Interviewer: What surface does this nanobody cover? The target is the histidine biosynthesis bifunctional protein HisIE from Candidatus Curtissbacteria.

Target sequence: MTERRILLSCADLNFTKFRQLSEDIIPANIFDSQTGHHLIQAFMNKDAVDLTLKTKEVYFWSRKEKSLWRKGETSGNKLIVNRIEVDCDRDSINIYVTATGPACHLGTISCFDVSSQG

Starting nanobody: QVQLQESGGGTVQPGGSLKLSCSAAPENIFDFKLVGWFRQAPGQEREFVAGIIWLIGSTYYADSVKGRFTISRDNAMNAVYLQMNSVKAEDTAVYYCAAKDPYRSIYRAESYKYWGQGTQVTVSS

Folding the sequences together gives this model.
């Protein structure tokens, strides 16, 4: 029998994997809780994880802007956290969410969905 | 109707210390998600000095002030502080408290919605 490790605190994570790039970040993969469908991959620093746990809204770290941002801040299409799972090395997470609308800024359910029409 | 108010400005000698304070009225300052300090010297644009994310207490600093300035919050006093230590002549400026709701664009003055009137800090030469 196997179990899923649930994230309870950002202190349980190891943010050092990318330190050689001057970034204390981890990859986060976002899944729809009901369907299991992968929605988006992004990076989170400690503050992004802490805010996500406290607010139950997904926050990312933008390396380009050197800033935190909440998914759906502009579009209103929020990702509401149901649970967060931690990998064996504590340096990657899967976040299971309820999406209030399309998760991708291009209007698709997932950022990996490609549409041949607009 | 939100009013931010700075206090604690004045004249200080190089190497000295000064503590600035920022409060909000009539609301509580922690109603804002991000509170920051900016400064403006004559002929220059406002520049980021320090910021604090109220909910988690995380702090951010401009490289020019790291190790010398400390931003902090006090829930009981409904205030945000900027402790300025080891001050230099280049720290002479008007210091502004600013606040915003979204966490994005921490370092950009134009992204902040609420501003105080400013308090002058002069480091004597």

Designer: It covers a helix carrying the target's D47, D50, L51 and K54, plus neighbouring strands and loops from Y59 to E73. The binder's CDR2 lies against the helix, and CDR3 mainly follows the strand from K66 to W69. Numbering is sequential along each chain. Every structure and outcome here is computed, and none is measured.

Interviewer: The starting design is our template. What happens with L55V and I56H in CDR2?

Designer: This mutant is far less likely to bind, by the model. The binder's L55 and I56 both rest on the target's L51 and K54, and I56 also reaches D47 and D50. With the shorter valine and polar histidine, no reliable pose emerges. They may fit the helix poorly, but either could be responsible.

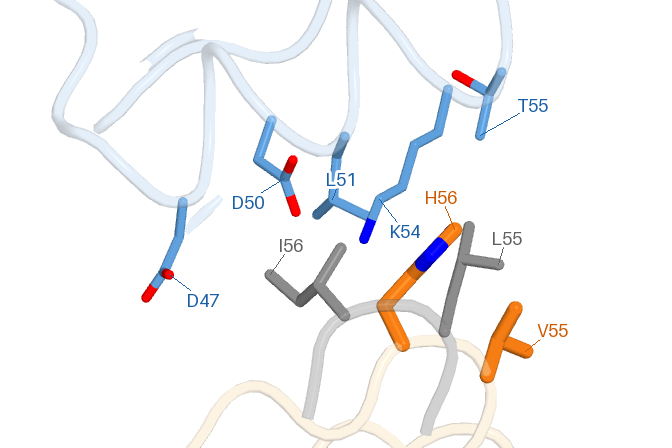
L55V and I56H near target D47, D50, L51 and K54, with old side chains gray, new ones orange and target residues blue. Dashes in these pictures mark polar contacts in a single prediction; some don't hold up in repeat predictions, and the text doesn't count them.

Interviewer: And P102E with I106F, in CDR3?

Designer: The model makes binding more likely, so this becomes the template. P102 lies against the target's E73, whereas glutamate finds no stable partner here. I106 only grazes the target's S67, while phenylalanine settles onto it. The binder's L55 and Y107 gain hydrogen bonds to K54 and E65, though I56 leaves K54. The larger ring plausibly helps, but the changes aren't separated.

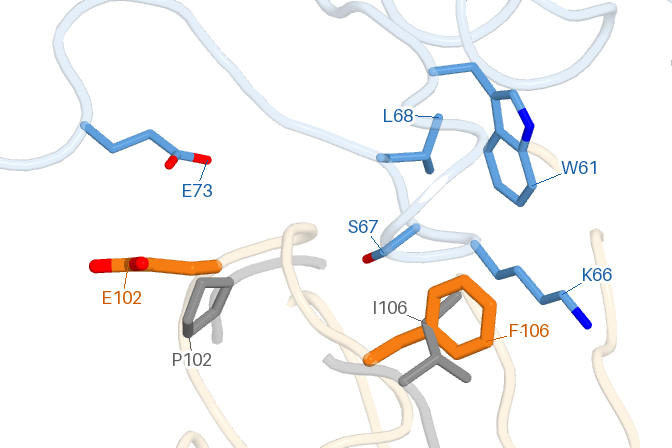
P102E and I106F beside target S67 and E73.

Interviewer: What about R104F, in the same loop?

Designer: Predicted binding is more likely, and the template takes this change too. Arginine contacts the target's W69 and forms a salt bridge with E73. Phenylalanine instead lies against R70 and E73, suggesting that a flat ring on these long side chains is worth more than the charge pair. The binder's Y60 also gains contact with W61, while Y107 loses its bond to E65's backbone.

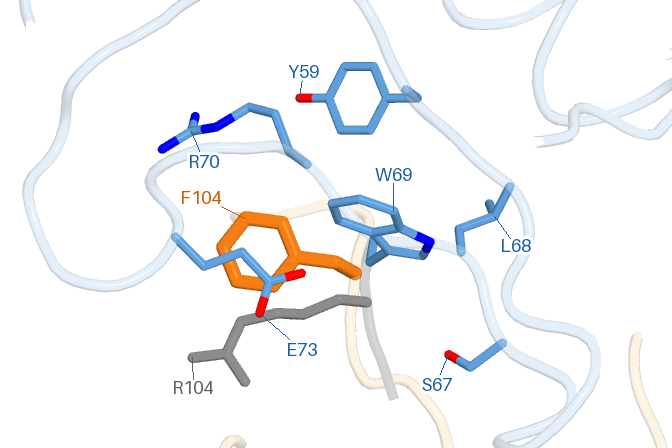
R104F among target W69, R70 and E73.

Interviewer: How does I53F in CDR2 fare with F106L?

Designer: It is much less likely to bind, the model says, so the template stands. F53 presses on the target's L68, which isoleucine hardly reaches. However, leucine at 106 only brushes S67, and the binder's L55 loses its backbone hydrogen bond to K54. Losing the ring at 106 may hurt, or the added bulk at 53 may shift CDR2.

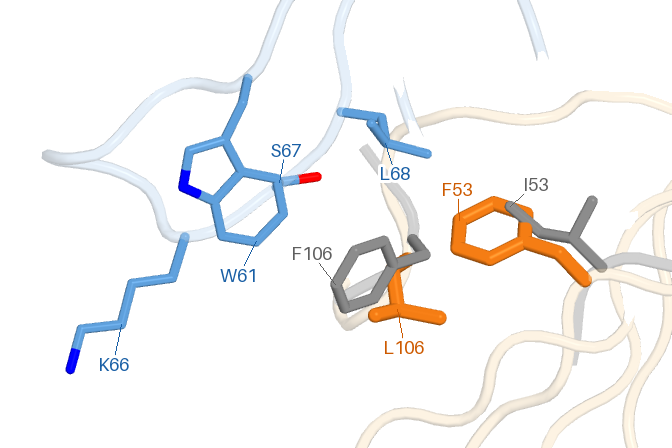
I53F and F106L near target S67 and L68.

Interviewer: Suppose CDR3 takes Y103E and F106Y.

Designer: Binding becomes far less likely in the prediction, and neither is kept. Y103 spans the target's L51, T55 and Y59. Glutamate keeps L51 and hydrogen-bonds to Y59, but loses T55. Y106 trades packing on S67 for a hydrogen bond to K66's backbone, and the binder's Y60 leaves W61. Polar bonds seem a poor substitute for packing here, especially with a charge beside greasy L51.

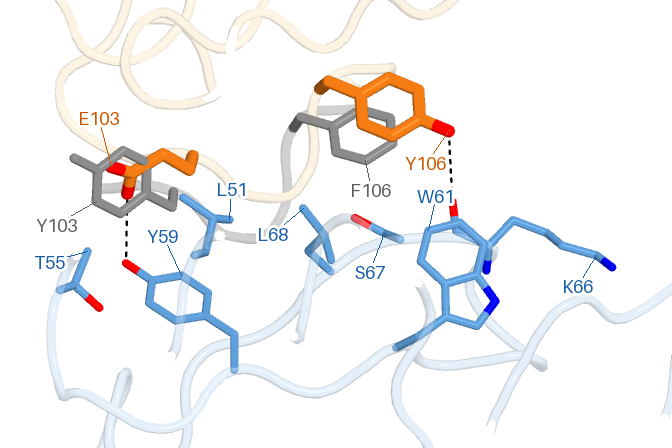
Y103E and F106Y with target L51, T55, Y59, K66 and S67.

Interviewer: And L55W together with F106Q?

Designer: By the model, this mutant is less likely to bind, so the template stays. Tryptophan keeps contact with the target's K54 and adds T55, but lacks leucine's backbone hydrogen bond. Glutamine stays on S67 and bonds to L68's backbone, while the binder's Y60 again leaves W61. The lost interactions may outweigh the new ones.

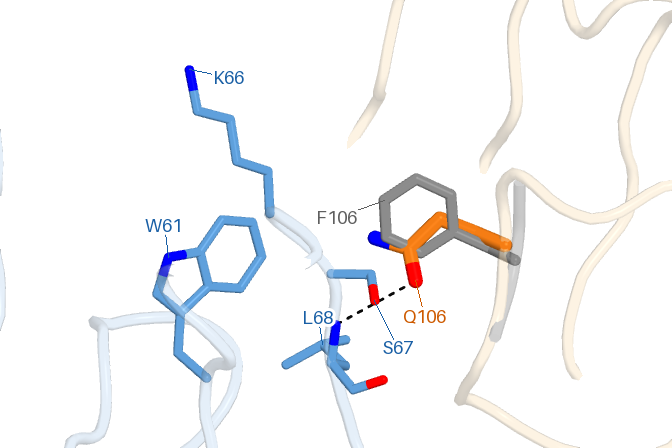
F106Q beside target W61, S67 and L68.

Interviewer: What does Y103P do alone?

Designer: It lowers the predicted likelihood of binding and is set aside. Proline touches the target's L51 and Y59 but misses T55, and the binder's L55 loses its hydrogen bond to K54. New contacts, from F104 to Y59 and R108 to E65, don't compensate. Proline is probably too small for this patch, and it constrains the loop.

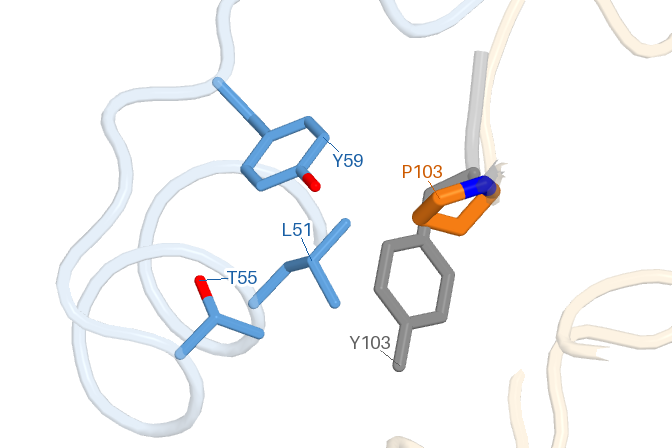
Y103P against target L51, T55 and Y59.

Interviewer: And Y103F?

Designer: The mutant is about as likely to bind as the template, by the model, so tyrosine stays. Phenylalanine covers the same target residues, L51, T55 and Y59. That suggests the ring does the work and the hydroxyl is dispensable.

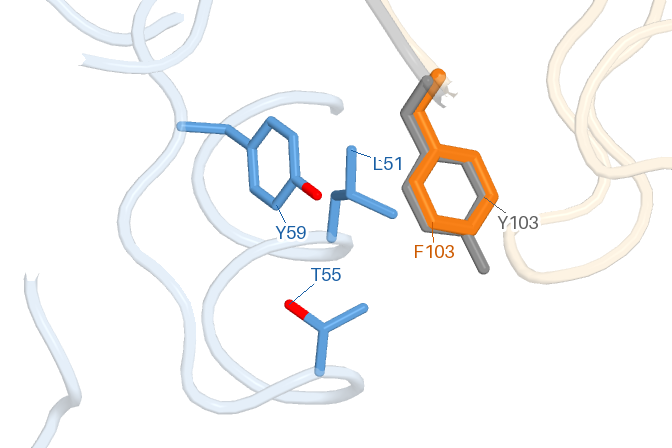
Y103F against target L51, T55 and Y59.

Interviewer: What comes of I56K with F106Q?

Designer: The model finds it far less likely to bind, and both are dropped. The template's I56 sits on the target's D47, D50 and L51, and F106 on S67, but the mutant has no dependable pose. F106Q retains a pose when paired with L55W, so suspicion falls on lysine. Despite the nearby aspartates, this spot seems to prefer a hydrophobic side chain.

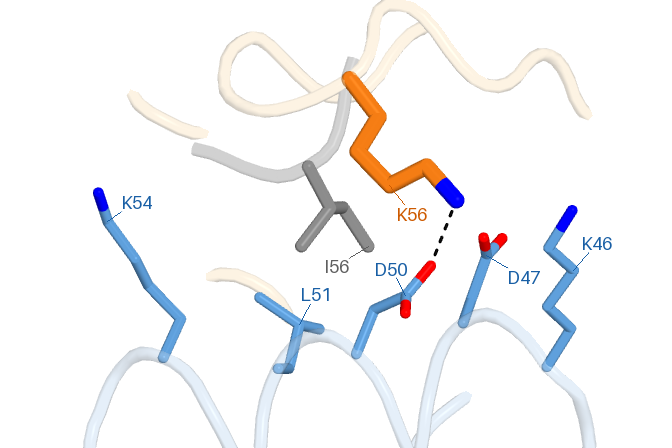
I56K near target D47, D50 and L51.

Interviewer: How about E102Q and Y103A?

Designer: That pair is less likely to bind, in the model's view, and the template holds. In this template, E102 forms a salt bridge with the target's R70, which neutral glutamine loses. Alanine keeps only L51 of tyrosine's partners. The binder's F104 gains L68, while Y107 leaves S67. Either the missing charge or the missing ring could explain the decline.

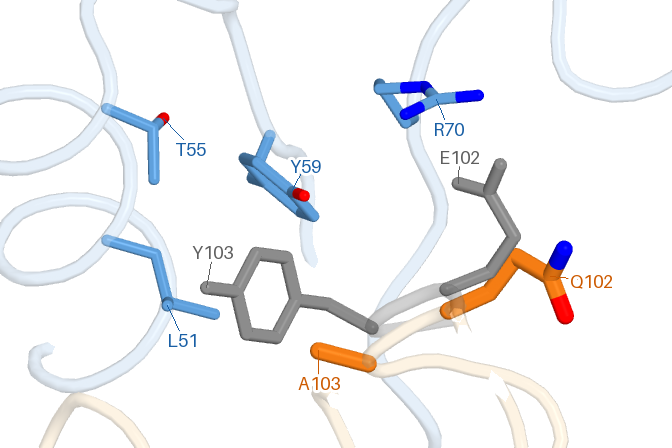
E102Q and Y103A with target L51, T55, Y59 and R70.

Interviewer: What about S105R and Y107R, both in CDR3?

Designer: This mutant is far more likely to bind, by the model, and becomes the template. S105 offers just a backbone hydrogen bond to the target's S67. Arginine keeps it, pairs its backbone with L68's, lies against W69 and forms salt bridges with both E65 and E73. At 107, tyrosine's contacts with E65 and S67 give way to arginine packing on K66 and bonding to its backbone. The binder's F106 also gains W61, L68 and a backbone bond to S67. A long, positive side chain between two glutamates is an appealing explanation, though the changes come together.

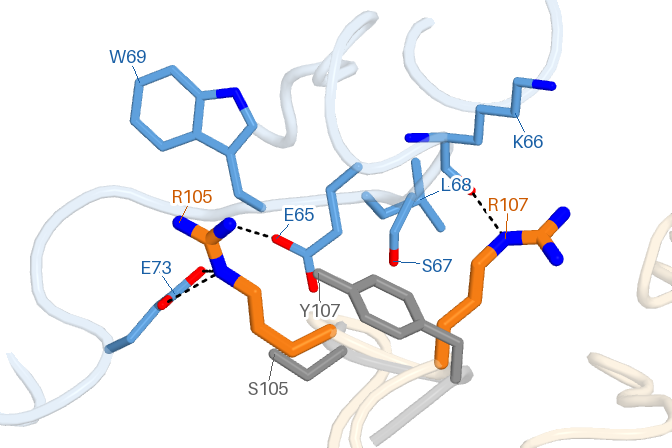
S105R and Y107R along target E65, K66, S67, L68, W69 and E73.

Interviewer: And Y103M with R105I?

Designer: Binding is predicted to be less likely, so neither carries forward. Methionine keeps the target's L51 and Y59 but misses T55. Isoleucine retains W69 and the backbone pairing with L68, yet loses both salt bridges and the S67 bond. The binder's E102 also parts from R70, although F104 gains L68. Ring and charge may both matter.

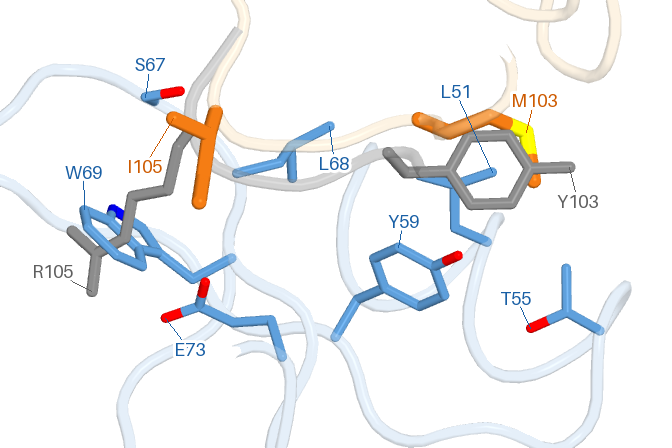
Y103M and R105I with target L51, T55, Y59, W69 and E73.

Interviewer: What follows from L55R and R107T?

Designer: The computed chance of binding falls, leaving the template in place. R55 keeps leucine's contacts with the target's K54 and adds a bond to its backbone. T107 gives up K66 for a hydrogen bond to E65's backbone. The binder's E102 loses R70, and R105 slips off W69. Perhaps CDR3 sits less snugly, or arginine is unwelcome beside a lysine.

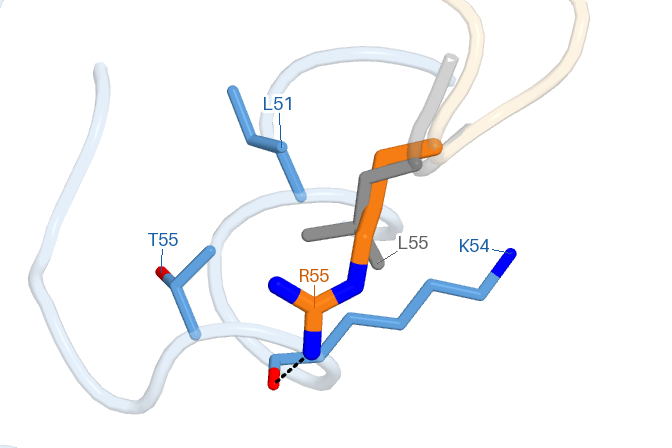
L55R near target L51, K54 and T55.

Interviewer: And S58N in CDR2, with R105Q?

Designer: It is less likely to bind, according to the model, and isn't adopted. Asparagine preserves serine's hydrogen bond to the target's D47 and adds packing there. Glutamine still pairs with L68's backbone and hydrogen-bonds to E73, but the salt bridges, the S67 bond and the W69 contact disappear. The losses at 105 look the likelier cause.

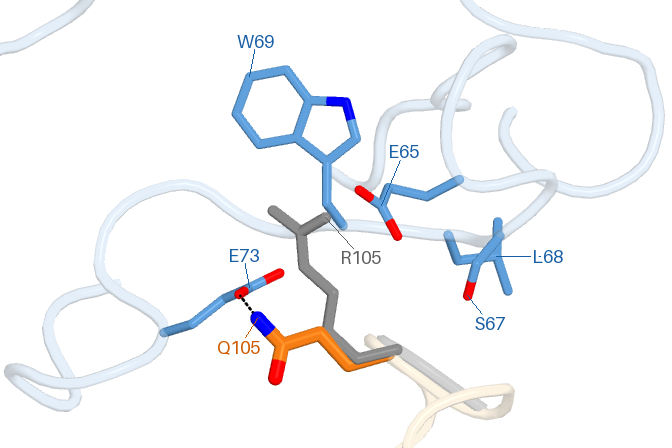
R105Q near target E65, S67, L68, W69 and E73.

Interviewer: What does F104H do?

Designer: The modelled likelihood of binding is essentially unchanged, so phenylalanine remains. In this template it touches the target's W69, R70 and E73, and histidine keeps all but R70. A smaller, more polar ring apparently serves about as well.

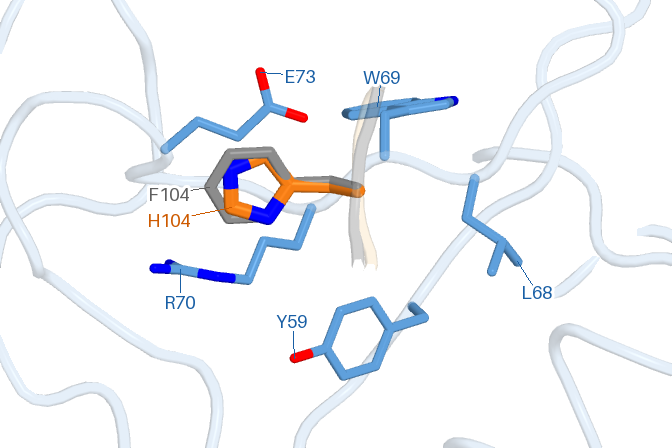
F104H among target W69, R70 and E73.

Interviewer: Which design comes out best overall?

Designer: The template carrying P102E, R104F, S105R, I106F and Y107R. By the model, it is far more likely to bind than the start, and its interface is confidently predicted.

Final sequence: QVQLQESGGGTVQPGGSLKLSCSAAPENIFDFKLVGWFRQAPGQEREFVAGIIWLIGSTYYADSVKGRFTISRDNAMNAVYLQMNSVKAEDTAVYYCAAKDEYFRFRRAESYKYWGQGTQVTVSS

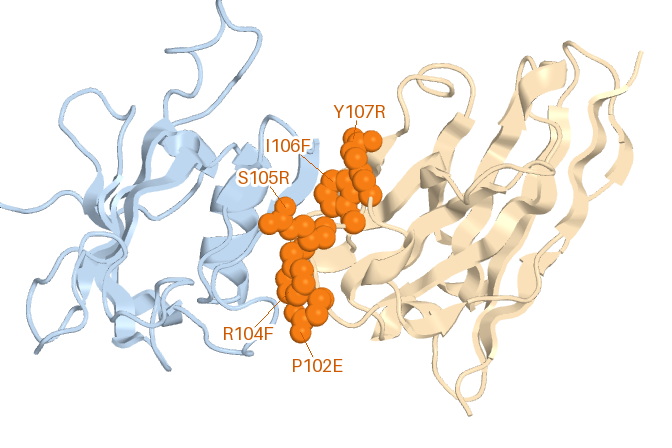
The whole final complex, with the target pale blue, the binder pale orange and side chains that differ from the start as orange spheres.

Interviewer: So what does this target want from a binder?

Designer: Against the helix, the predictions favor hydrophobic L55 and I56 on the binder, with S58 and Y60 hydrogen-bonding to the target's D47. In CDR3 they favor an aromatic ring at 103 across L51, T55 and Y59, another ring at 104 by W69 and E73, and phenylalanine at 106 over W61, S67 and L68.

Around that packing, they favor arginine at 105 between the target's E65 and E73, with its backbone paired to the strand, and R107 along K66. The binder's E102, R108 and framework D63 add salt bridges to R70, E65 and K66, respectively.

They disfavor polar or charged replacements at 56, non-aromatic residues at 103, replacing F106 and neutralizing 105. Most of that evidence comes from paired changes, so the blame on any one position is an inference.